How does a small protein grip a surface where charged groups sit right beside greasy ones? The site on this RimI-like acetylase, a relative of the enzyme that acetylates ribosomal protein S18, mixes aspartates, arginines and a histidine with leucine, isoleucine and valine. A binder has to cover nonpolar patches while repaying polar groups for the water they lose.

Target sequence: MEYVVIEPDAVSEPNLRADLLDTWIAATDAGGSVGFTAPAPVHLVAETLDLALDRVAAGKDLLGVLHNGERYVGMGMLVSSNSPLNPHWRTVLRVMVHPKYQGGGAGRILMDGLRRSAVELGLEQLMLTVRDGNSLEQFYGKLGYRVVGTHPRAVRVAEDDYRDELMLVTDLT

Starting minibinder, 67 residues: HLIEDIEIYARSDRRIIIRVRVAEGADLTADEVLELMKEAIPSKILEGARLRETWKKGNVFYFVFQR

A model of the two together, with the target as the first chain:
Amino acid sequence: MEYVVIEPDAVSEPNLRADLLDTWIAATDAGGSVGFTAPAPVHLVAETLDLALDRVAAGKDLLGVLHNGERYVGMGMLVSSNSPLNPHWRTVLRVMVHPKYQGGGAGRILMDGLRRSAVELGLEQLMLTVRDGNSLEQFYGKLGYRVVGTHPRAVRVAEDDYRDELMLVTDLT
Amino acid sequence: HLIEDIEIYARSDRRIIIRVRVAEGADLTADEVLELMKEAIPSKILEGARLRETWKKGNVFYFVFQR
Repeated sequence: MEYVVIEPDAVSEPNLRADLLDTWIAATDAGGSVGFTAPAPVHLVAETLDLALDRVAAGKDLLGVLHNGERYVGMGMLVSSNSPLNPHWRTVLRVMVHPKYQGGGAGRILMDGLRRSAVELGLEQLMLTVRDGNSLEQFYGKLGYRVVGTHPRAVRVAEDDYRDELMLVTDLT
Repeated sequence: HLIEDIEIYARSDRRIIIRVRVAEGADLTADEVLELMKEAIPSKILEGARLRETWKKGNVFYFVFQR
């Protein structure tokens, strides 16, 4: 299992898009908190992935991926802001590992890689959000993230089913 | 002639997404395009798969099959 940064000129590699699309659909169908609810609306996932890859190709966002020797099996992004006041931190978004390839520390390998990439970019802080749901808070806590806020009822996962989101940060310096 | 191009848009061990471009101005339904596409490709490609989702953008149709 290897962490790899996808350079802007490598975004068009044929297997990358297909593997990441499959990963996102599978993670969604397994109930992951990855921006959609099961069953994954494939056309919306595909469209969202294409927009995300366009930002990587433009040099705006960093894409880190996991490769298991056969295919890409995980992703995460360091998403930049257009604000001149935010150059020192980025948001970690779209963190997922394909359900079939989870375990063996894959999530930690991915997050350790993203942290190294953030340091290499000269960033001073990373921010992310998680649904209030215990295991993800503990996972990121072990990686040095701390809760700095709660956004009550931040997402609606079904009619009359709202979930809070926790805002977490980690200092890189 | 009605079907101008058929390609595998994405493939994994459980899913195949097929992209079909039809002639501009062809008045074809998704079901009609699906049947024409099935006639034009080897039947082995879709073996054991069921249609999960269809969408279109202009004259391009997408078919998601899943095993």

All the structures and binding effects described here are computed, and none is measured. Each design modifies the incumbent, the best binder so far, and is compared with it.

The binder's Glu53, on strand 3, lies against target Val42 and hydrogen-bonds to His43 and to the backbone of both. What does Glu53Val do?

Prediction: The change is computed to be strongly unfavorable, and no reliable complex emerges. Valine cannot hydrogen-bond through its side chain, so it probably leaves those target groups without a partner.

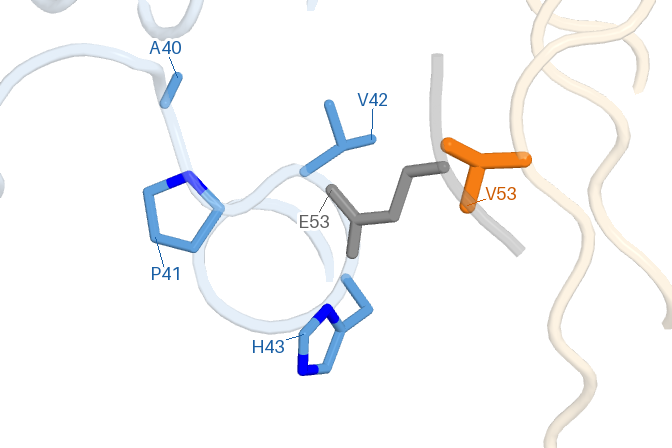
Glu53Val near target Ala40, Pro41, Val42 and His43; in the close-ups, old side chains are gray, new ones orange and target residues blue. Here and below, any dashes link polar atoms that lie close in one sampled model; the text goes by what most predictions agree on, which may be fewer bonds.

Arg14, in a binder loop, has no lasting contact with the target. How does Arg14Ser fare?

Prediction: It is computed to be favorable and becomes the incumbent. Serine makes no lasting contact either. Binder Tyr9 gains packing on target Leu21, while binder Ser12 stops packing on target Asp22 and binder Arg15 loses its bond to that residue's backbone. These shifts do not clearly explain the gain.

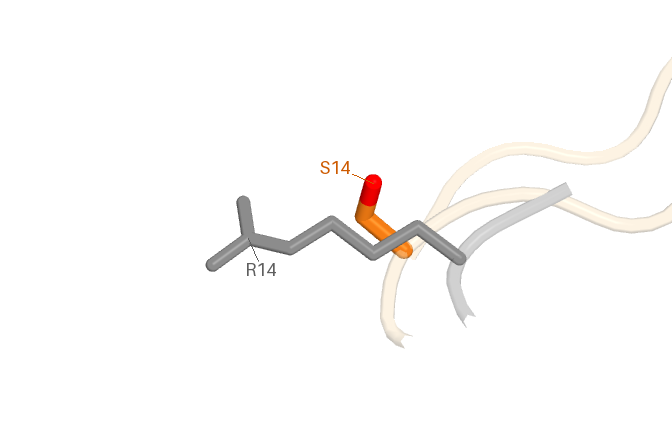
Arg14Ser, with no target residue near enough to draw.

Binder Asp13 forms a salt bridge with target Lys100, Arg52 pairs with target Asp29 and bonds to the Ala40 backbone, and Glu53 holds target Val42 and His43. What follows from Asp13Lys/Arg52Glu/Glu53Ile?

Prediction: The trio is computed to be strongly unfavorable, with no dependable binding geometry. Both charge reversals would turn attraction into repulsion, and isoleucine lacks Glu53's polar tip. Their separate costs cannot be told apart here.

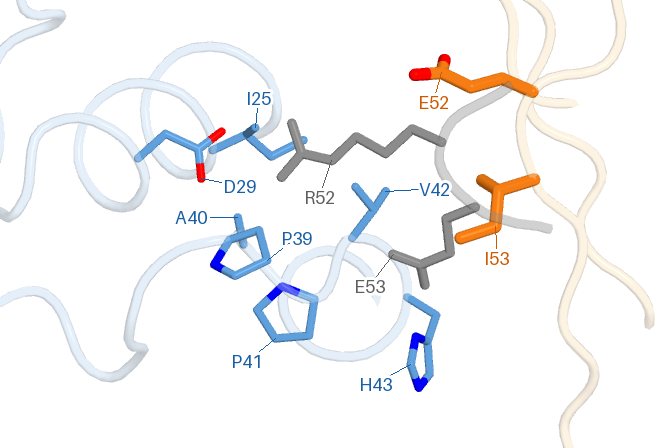
Glu53Ile and Arg52Glu beside target Ile25, Asp29 and Pro39 through His43.

Ile17, on the binder's strand 2, only grazes target Leu21, Ile25 and Val42. What about Ile17Leu?

Prediction: This swap is computed to be strongly unfavorable, leaving the binder's placement uncertain. Such light contacts explain little. Isoleucine's branching near the backbone suits strands, so leucine may support the sheet less well.

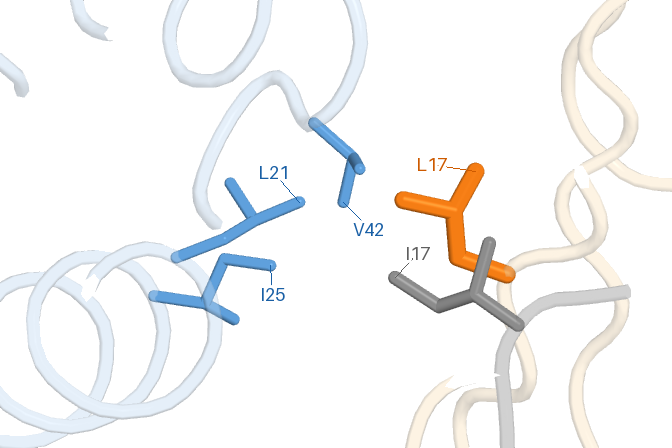
Ile17Leu with target Leu21, Ile25 and Val42.

On the same strand, binder Arg15 forms a salt bridge with target Asp22 and rests on Ile25. How does Arg15Leu compare?

Prediction: Leucine is computed to be favorable, and this design takes over as incumbent. Leu15 nestles against target Leu21, Asp22 and Ile25. Binder Tyr9 leaves Leu21 but gains hydrogen bonds to target Arg17 and Asp50, and binder Ser12 exchanges its bond to Asp22 for packing on target Ala18. A compact nonpolar fit seems worth more here than an exposed salt bridge.

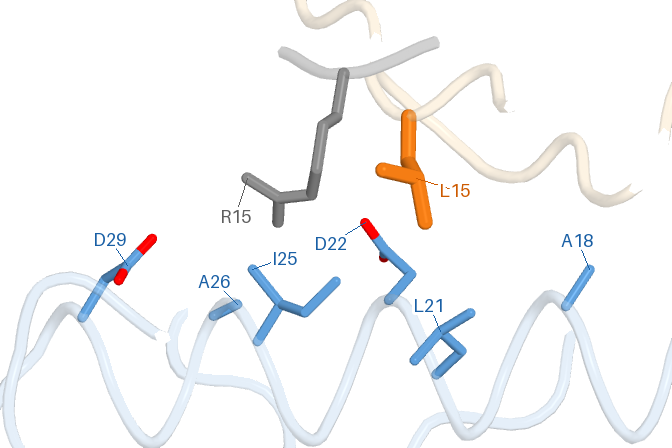
Arg15Leu among target Ala18, Leu21, Asp22, Ile25, Ala26 and Asp29.

Binder Tyr9, on strand 1, bonds to target Arg17 and Asp50. Binder Arg52 pairs with target Asp29 and, like Val64 on strand 4, touches target Val42. What happens with Tyr9Phe/Arg52Glu/Val64Leu?

Prediction: Together they are computed to be strongly unfavorable, and the complex cannot be modelled with confidence. Losing tyrosine's hydroxyl, facing Asp29 with an acid and crowding Val42 could each contribute.

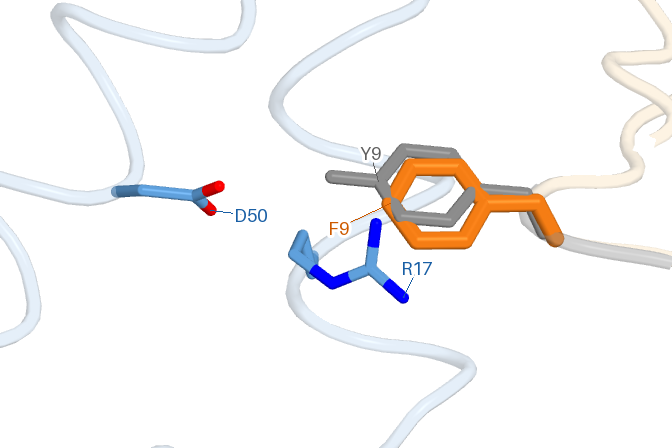
Tyr9Phe near target Arg17 and Asp50, with the variant laid onto the earlier design's pose.

Lys44, in a binder loop, makes no persistent contact with the target. What is the effect of Lys44Glu?

Prediction: The reversal is computed to be about neutral, and the incumbent stays. Glutamate also remains clear of the target, which probably explains why its charge matters so little.

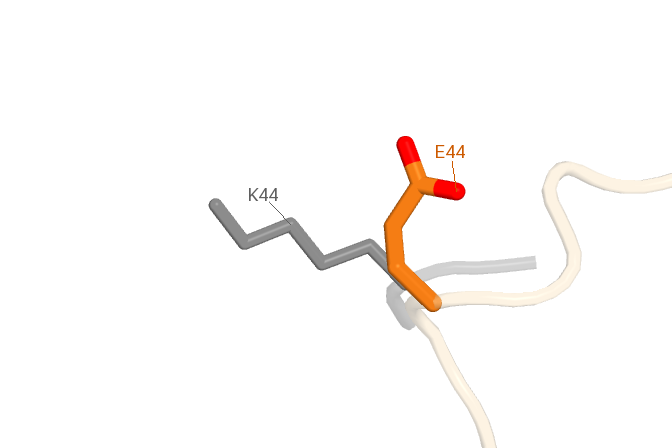
Lys44Glu, with no target residue within drawing range.

On the binder's strand 1, Ala10 touches target Ala18, and Ser12 lies against Ala18, Asp19 and Asp22, bonding to Asp19 and Arg71. Binder Ile45 sits in a loop, off the interface. How does Ala10Tyr/Ser12Asn/Ile45Val do?

Prediction: The combination is computed to be strongly unfavorable. Tyr10 spreads across target Arg17, Ala18 and Leu21, Asn12 touches only Asp22, and Val45 stays out of contact. Binder Tyr9 loses its backbone bond to Arg17 and its bond to Asp50. The bulky new ring may push the strand out of place, though it is not tested alone.

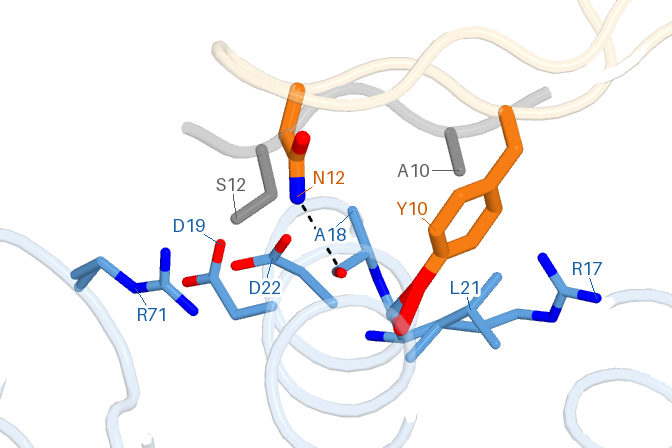
Ser12Asn and Ala10Tyr with target Arg17, Ala18, Asp19, Leu21, Asp22 and Arg71.

Binder Glu53 packs against and bonds to target Val42 and His43. What comes of Glu53Asn?

Prediction: Asparagine is computed to be strongly unfavorable, yielding no trustworthy complex. Polarity alone appears insufficient: this side chain is uncharged and shorter, and may not reach the target backbone.

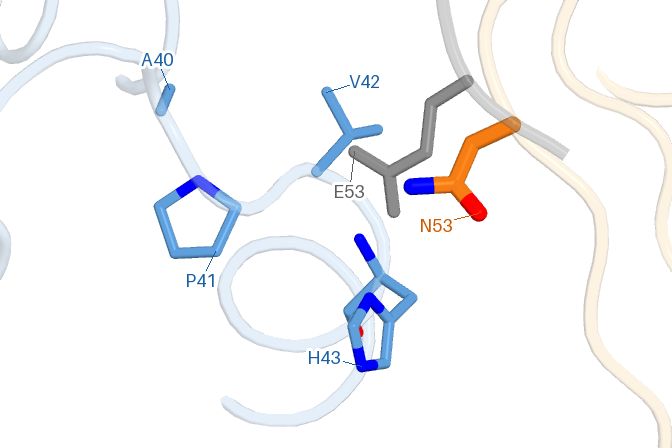
Glu53Asn beside target Ala40, Pro41, Val42 and His43.

With Leu15 in place, binder Ile17 just brushes target Leu21 and Val42. How does Ile17Leu fare in this setting?

Prediction: Again it is computed to be strongly unfavorable. Leu17 skims only Leu21. Binder Ser14 gains a bond to target Asp22, but binder Tyr9 loses one to target Arg17, and Ser12 lets go of target Asp19 and Arg71. Position 17 may act indirectly, by setting how the neighboring strand meets the target.

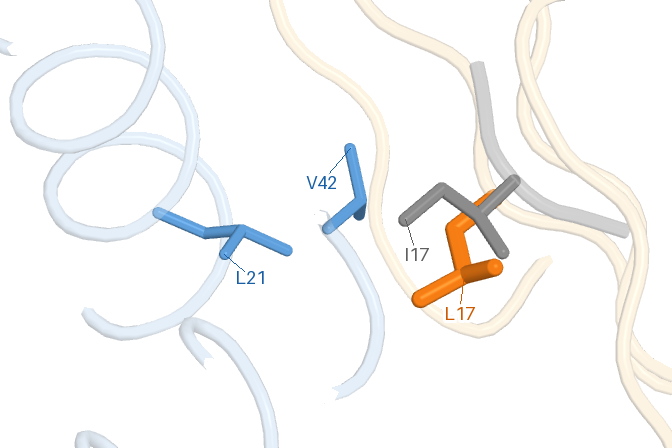
Ile17Leu near target Leu21 and Val42.

Binder Tyr9 bonds to target Arg17 and Asp50, Asp13 engages target Arg71, Lys100 and Tyr101, and Leu15 covers target Leu21, Asp22 and Ile25. Where does Tyr9Arg/Asp13Gln/Leu15Ile lead?

Prediction: This design is computed to be strongly unfavorable and has no well-defined placement. Possible causes include a positive charge next to Arg17, the loss of Asp13's salt bridges and a different shape at position 15.

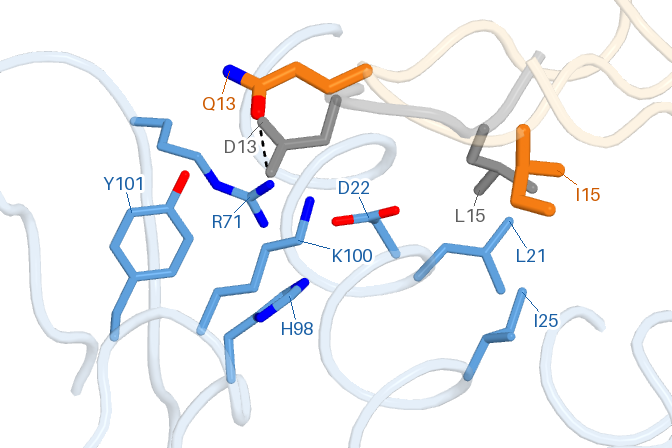
Asp13Gln and Leu15Ile with target Leu21, Asp22, Ile25, Arg71, His98, Lys100 and Tyr101.

His1, at the binder's amino terminus, has no regular partner on the target. What does His1Gly bring?

Prediction: It is computed to be essentially neutral and is not kept. Glycine finds no partner either, so this end probably contributes little.

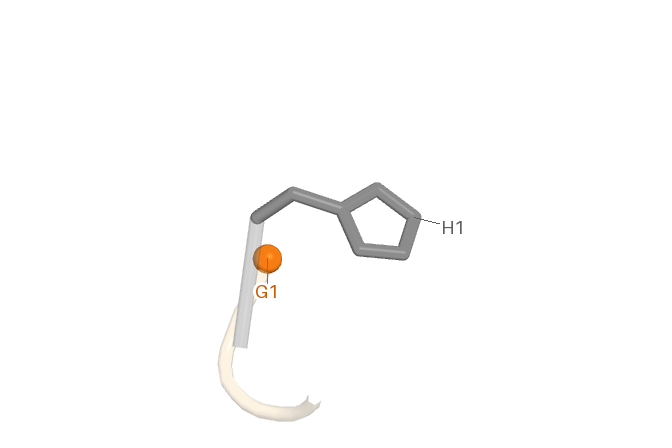
His1Gly, with no target residue close enough to show.

Binder Tyr9 bonds to target Arg17 and Asp50, Ser12 to target Asp19 and Arg71, and Glu53 to target Val42 and His43. What is the result of Tyr9Glu/Ser12Pro/Glu53Asp?

Prediction: The set is computed to be strongly unfavorable, without a credible bound arrangement. Glutamate could repel Asp50, proline could disrupt the strand, and aspartate keeps Glu53's charge but shortens its reach. No single change can be blamed.

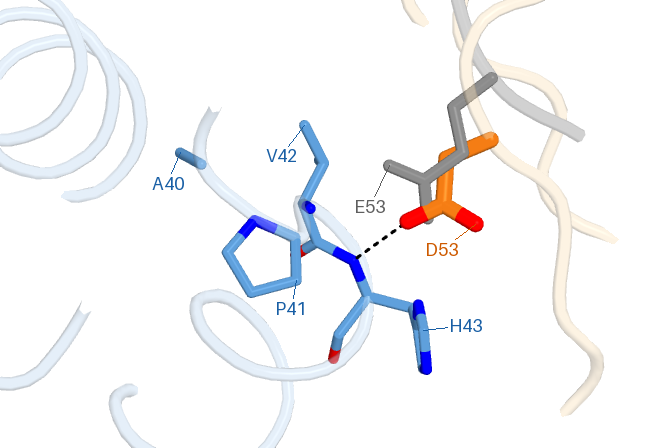
Glu53Asp next to target Ala40, Pro41, Val42 and His43.

Binder Leu15 sits against target Leu21, Asp22 and Ile25. How is Leu15Phe received?

Prediction: The ring is computed to be strongly unfavorable. It touches Asp22 and Ile25 but misses Leu21. Binder Ser12 bonds to Asp22 and leaves Ala18, while binder Tyr9 loses its backbone bond to Arg17 and its bond to Asp50, reversing gains that came with leucine. The patch seems to need a particular size and shape as well as nonpolar character.

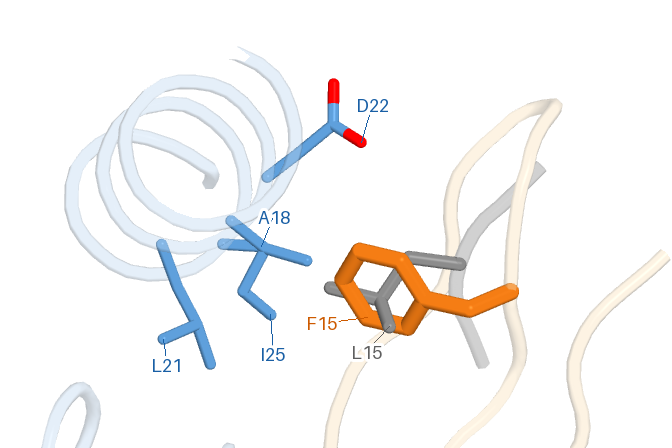
Leu15Phe against target Ala18, Leu21, Asp22 and Ile25.

Binder loop residue Asp13 forms salt bridges with target Arg71 and Lys100 and bonds to Tyr101, while lying near the like-charged Asp22. What does Asp13Lys do alone?

Prediction: The reversal is computed to be strongly unfavorable. Lys13 keeps no lasting contact, and binder Ser12 loses its bonds to target Asp19 and Arg71, although Ser14 gains one to Asp22. Repulsion from the target's basic side chains probably outweighs any relief near Asp22.

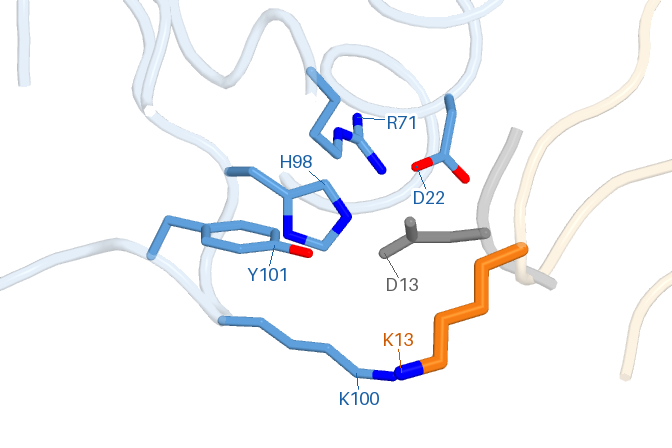
Asp13Lys with target Asp22, Arg71, His98, Lys100 and Tyr101.

Binder Ser12 touches target Ala18, Asp19 and Asp22 and bonds to Asp19 and Arg71. Ile18 and Phe63, on binder strands 2 and 4, stay off the target. How does Ser12Asn/Ile18Leu/Phe63Val perform?

Prediction: These changes are computed to be favorable, and all pass into the new incumbent. Asn12 rests on target Ala18 and bonds to its backbone and to Asp19, while Leu18 and Val63 remain out of contact. Binder Asp13 no longer sits close to Asp22 or packs on Arg71, and Tyr9 gives up a bond to Arg17. The new amide contacts may help, but so may adjustments within the binder. Asn12 also appeared in the unfavorable design carrying Tyr10, so its value may depend on its neighbors.

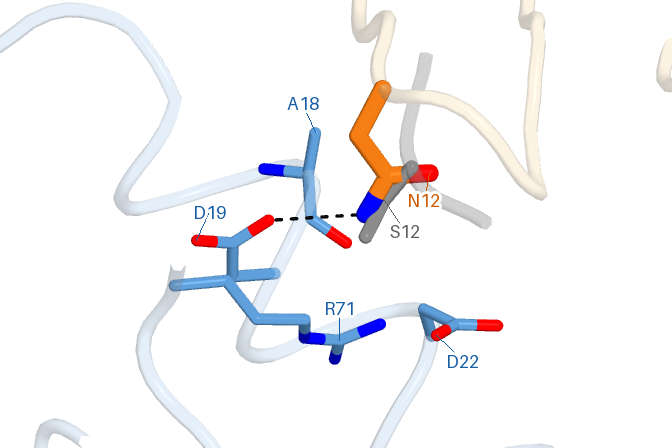
Ser12Asn with target Ala18, Asp19, Asp22 and Arg71.

Binder Glu53 still bonds to target His43 and to the backbone of Val42 and His43. What happens with Glu53Gln?

Prediction: Glutamine is computed to be unfavorable, though less severely than the earlier replacements here. It keeps the packing and backbone bond at Val42 and a bond to His43, but loses the His43 backbone. Matching glutamate's length seems to preserve much of the fit, while a carboxylate, which accepts hydrogen bonds at both oxygens, likely suits the backbone NH groups better.

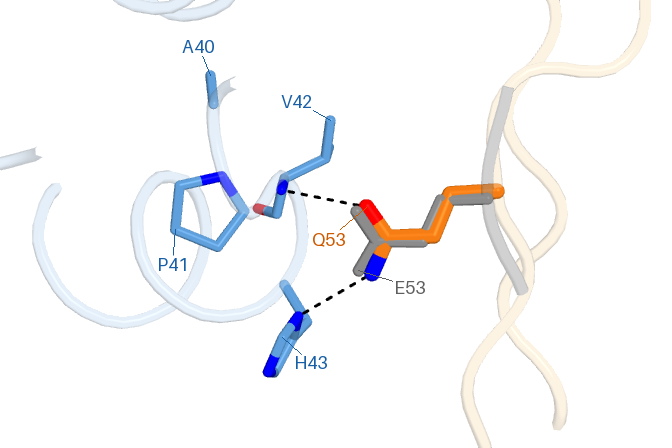
Glu53Gln beside target Ala40, Pro41, Val42 and His43.

The best design overall carries Ser12Asn/Arg14Ser/Arg15Leu/Ile18Leu/Phe63Val. It is computed to be far more favorable than the start, with a confidently modelled interface.

Final sequence: HLIEDIEIYARNDSLIILRVRVAEGADLTADEVLELMKEAIPSKILEGARLRETWKKGNVFYVVFQR

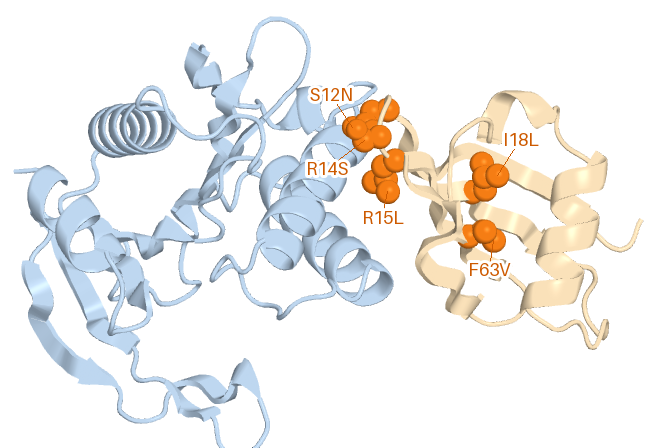
The final complex, target pale blue and binder pale orange, with side chains that differ from the start as orange spheres.

What does this target want from a binder? The predictions favor a glutamate at binder position 53, with the reach and charge to engage target Val42 and His43. Around it, binder Arg52 pairs with target Asp29 and bonds to the Ala40 backbone, Trp55 covers target Val42, His43 and Ala46, and Val64 adds packing on Val42. These supporting residues are never varied alone.

Across the site, the predictions favor leucine at binder position 15, against target Leu21, Asp22 and Ile25, and isoleucine at 17 despite its light contact. On less direct evidence, they favor a tyrosine at 9 spanning target Arg17 and Asp50, a small residue at 10 against Ala18, and a compact polar one at 12 for Ala18 and Asp19. They argue against shortening or neutralizing Glu53, putting phenylalanine at 15 or leucine at 17, and placing a positive charge at 13, near target Arg71 and Lys100.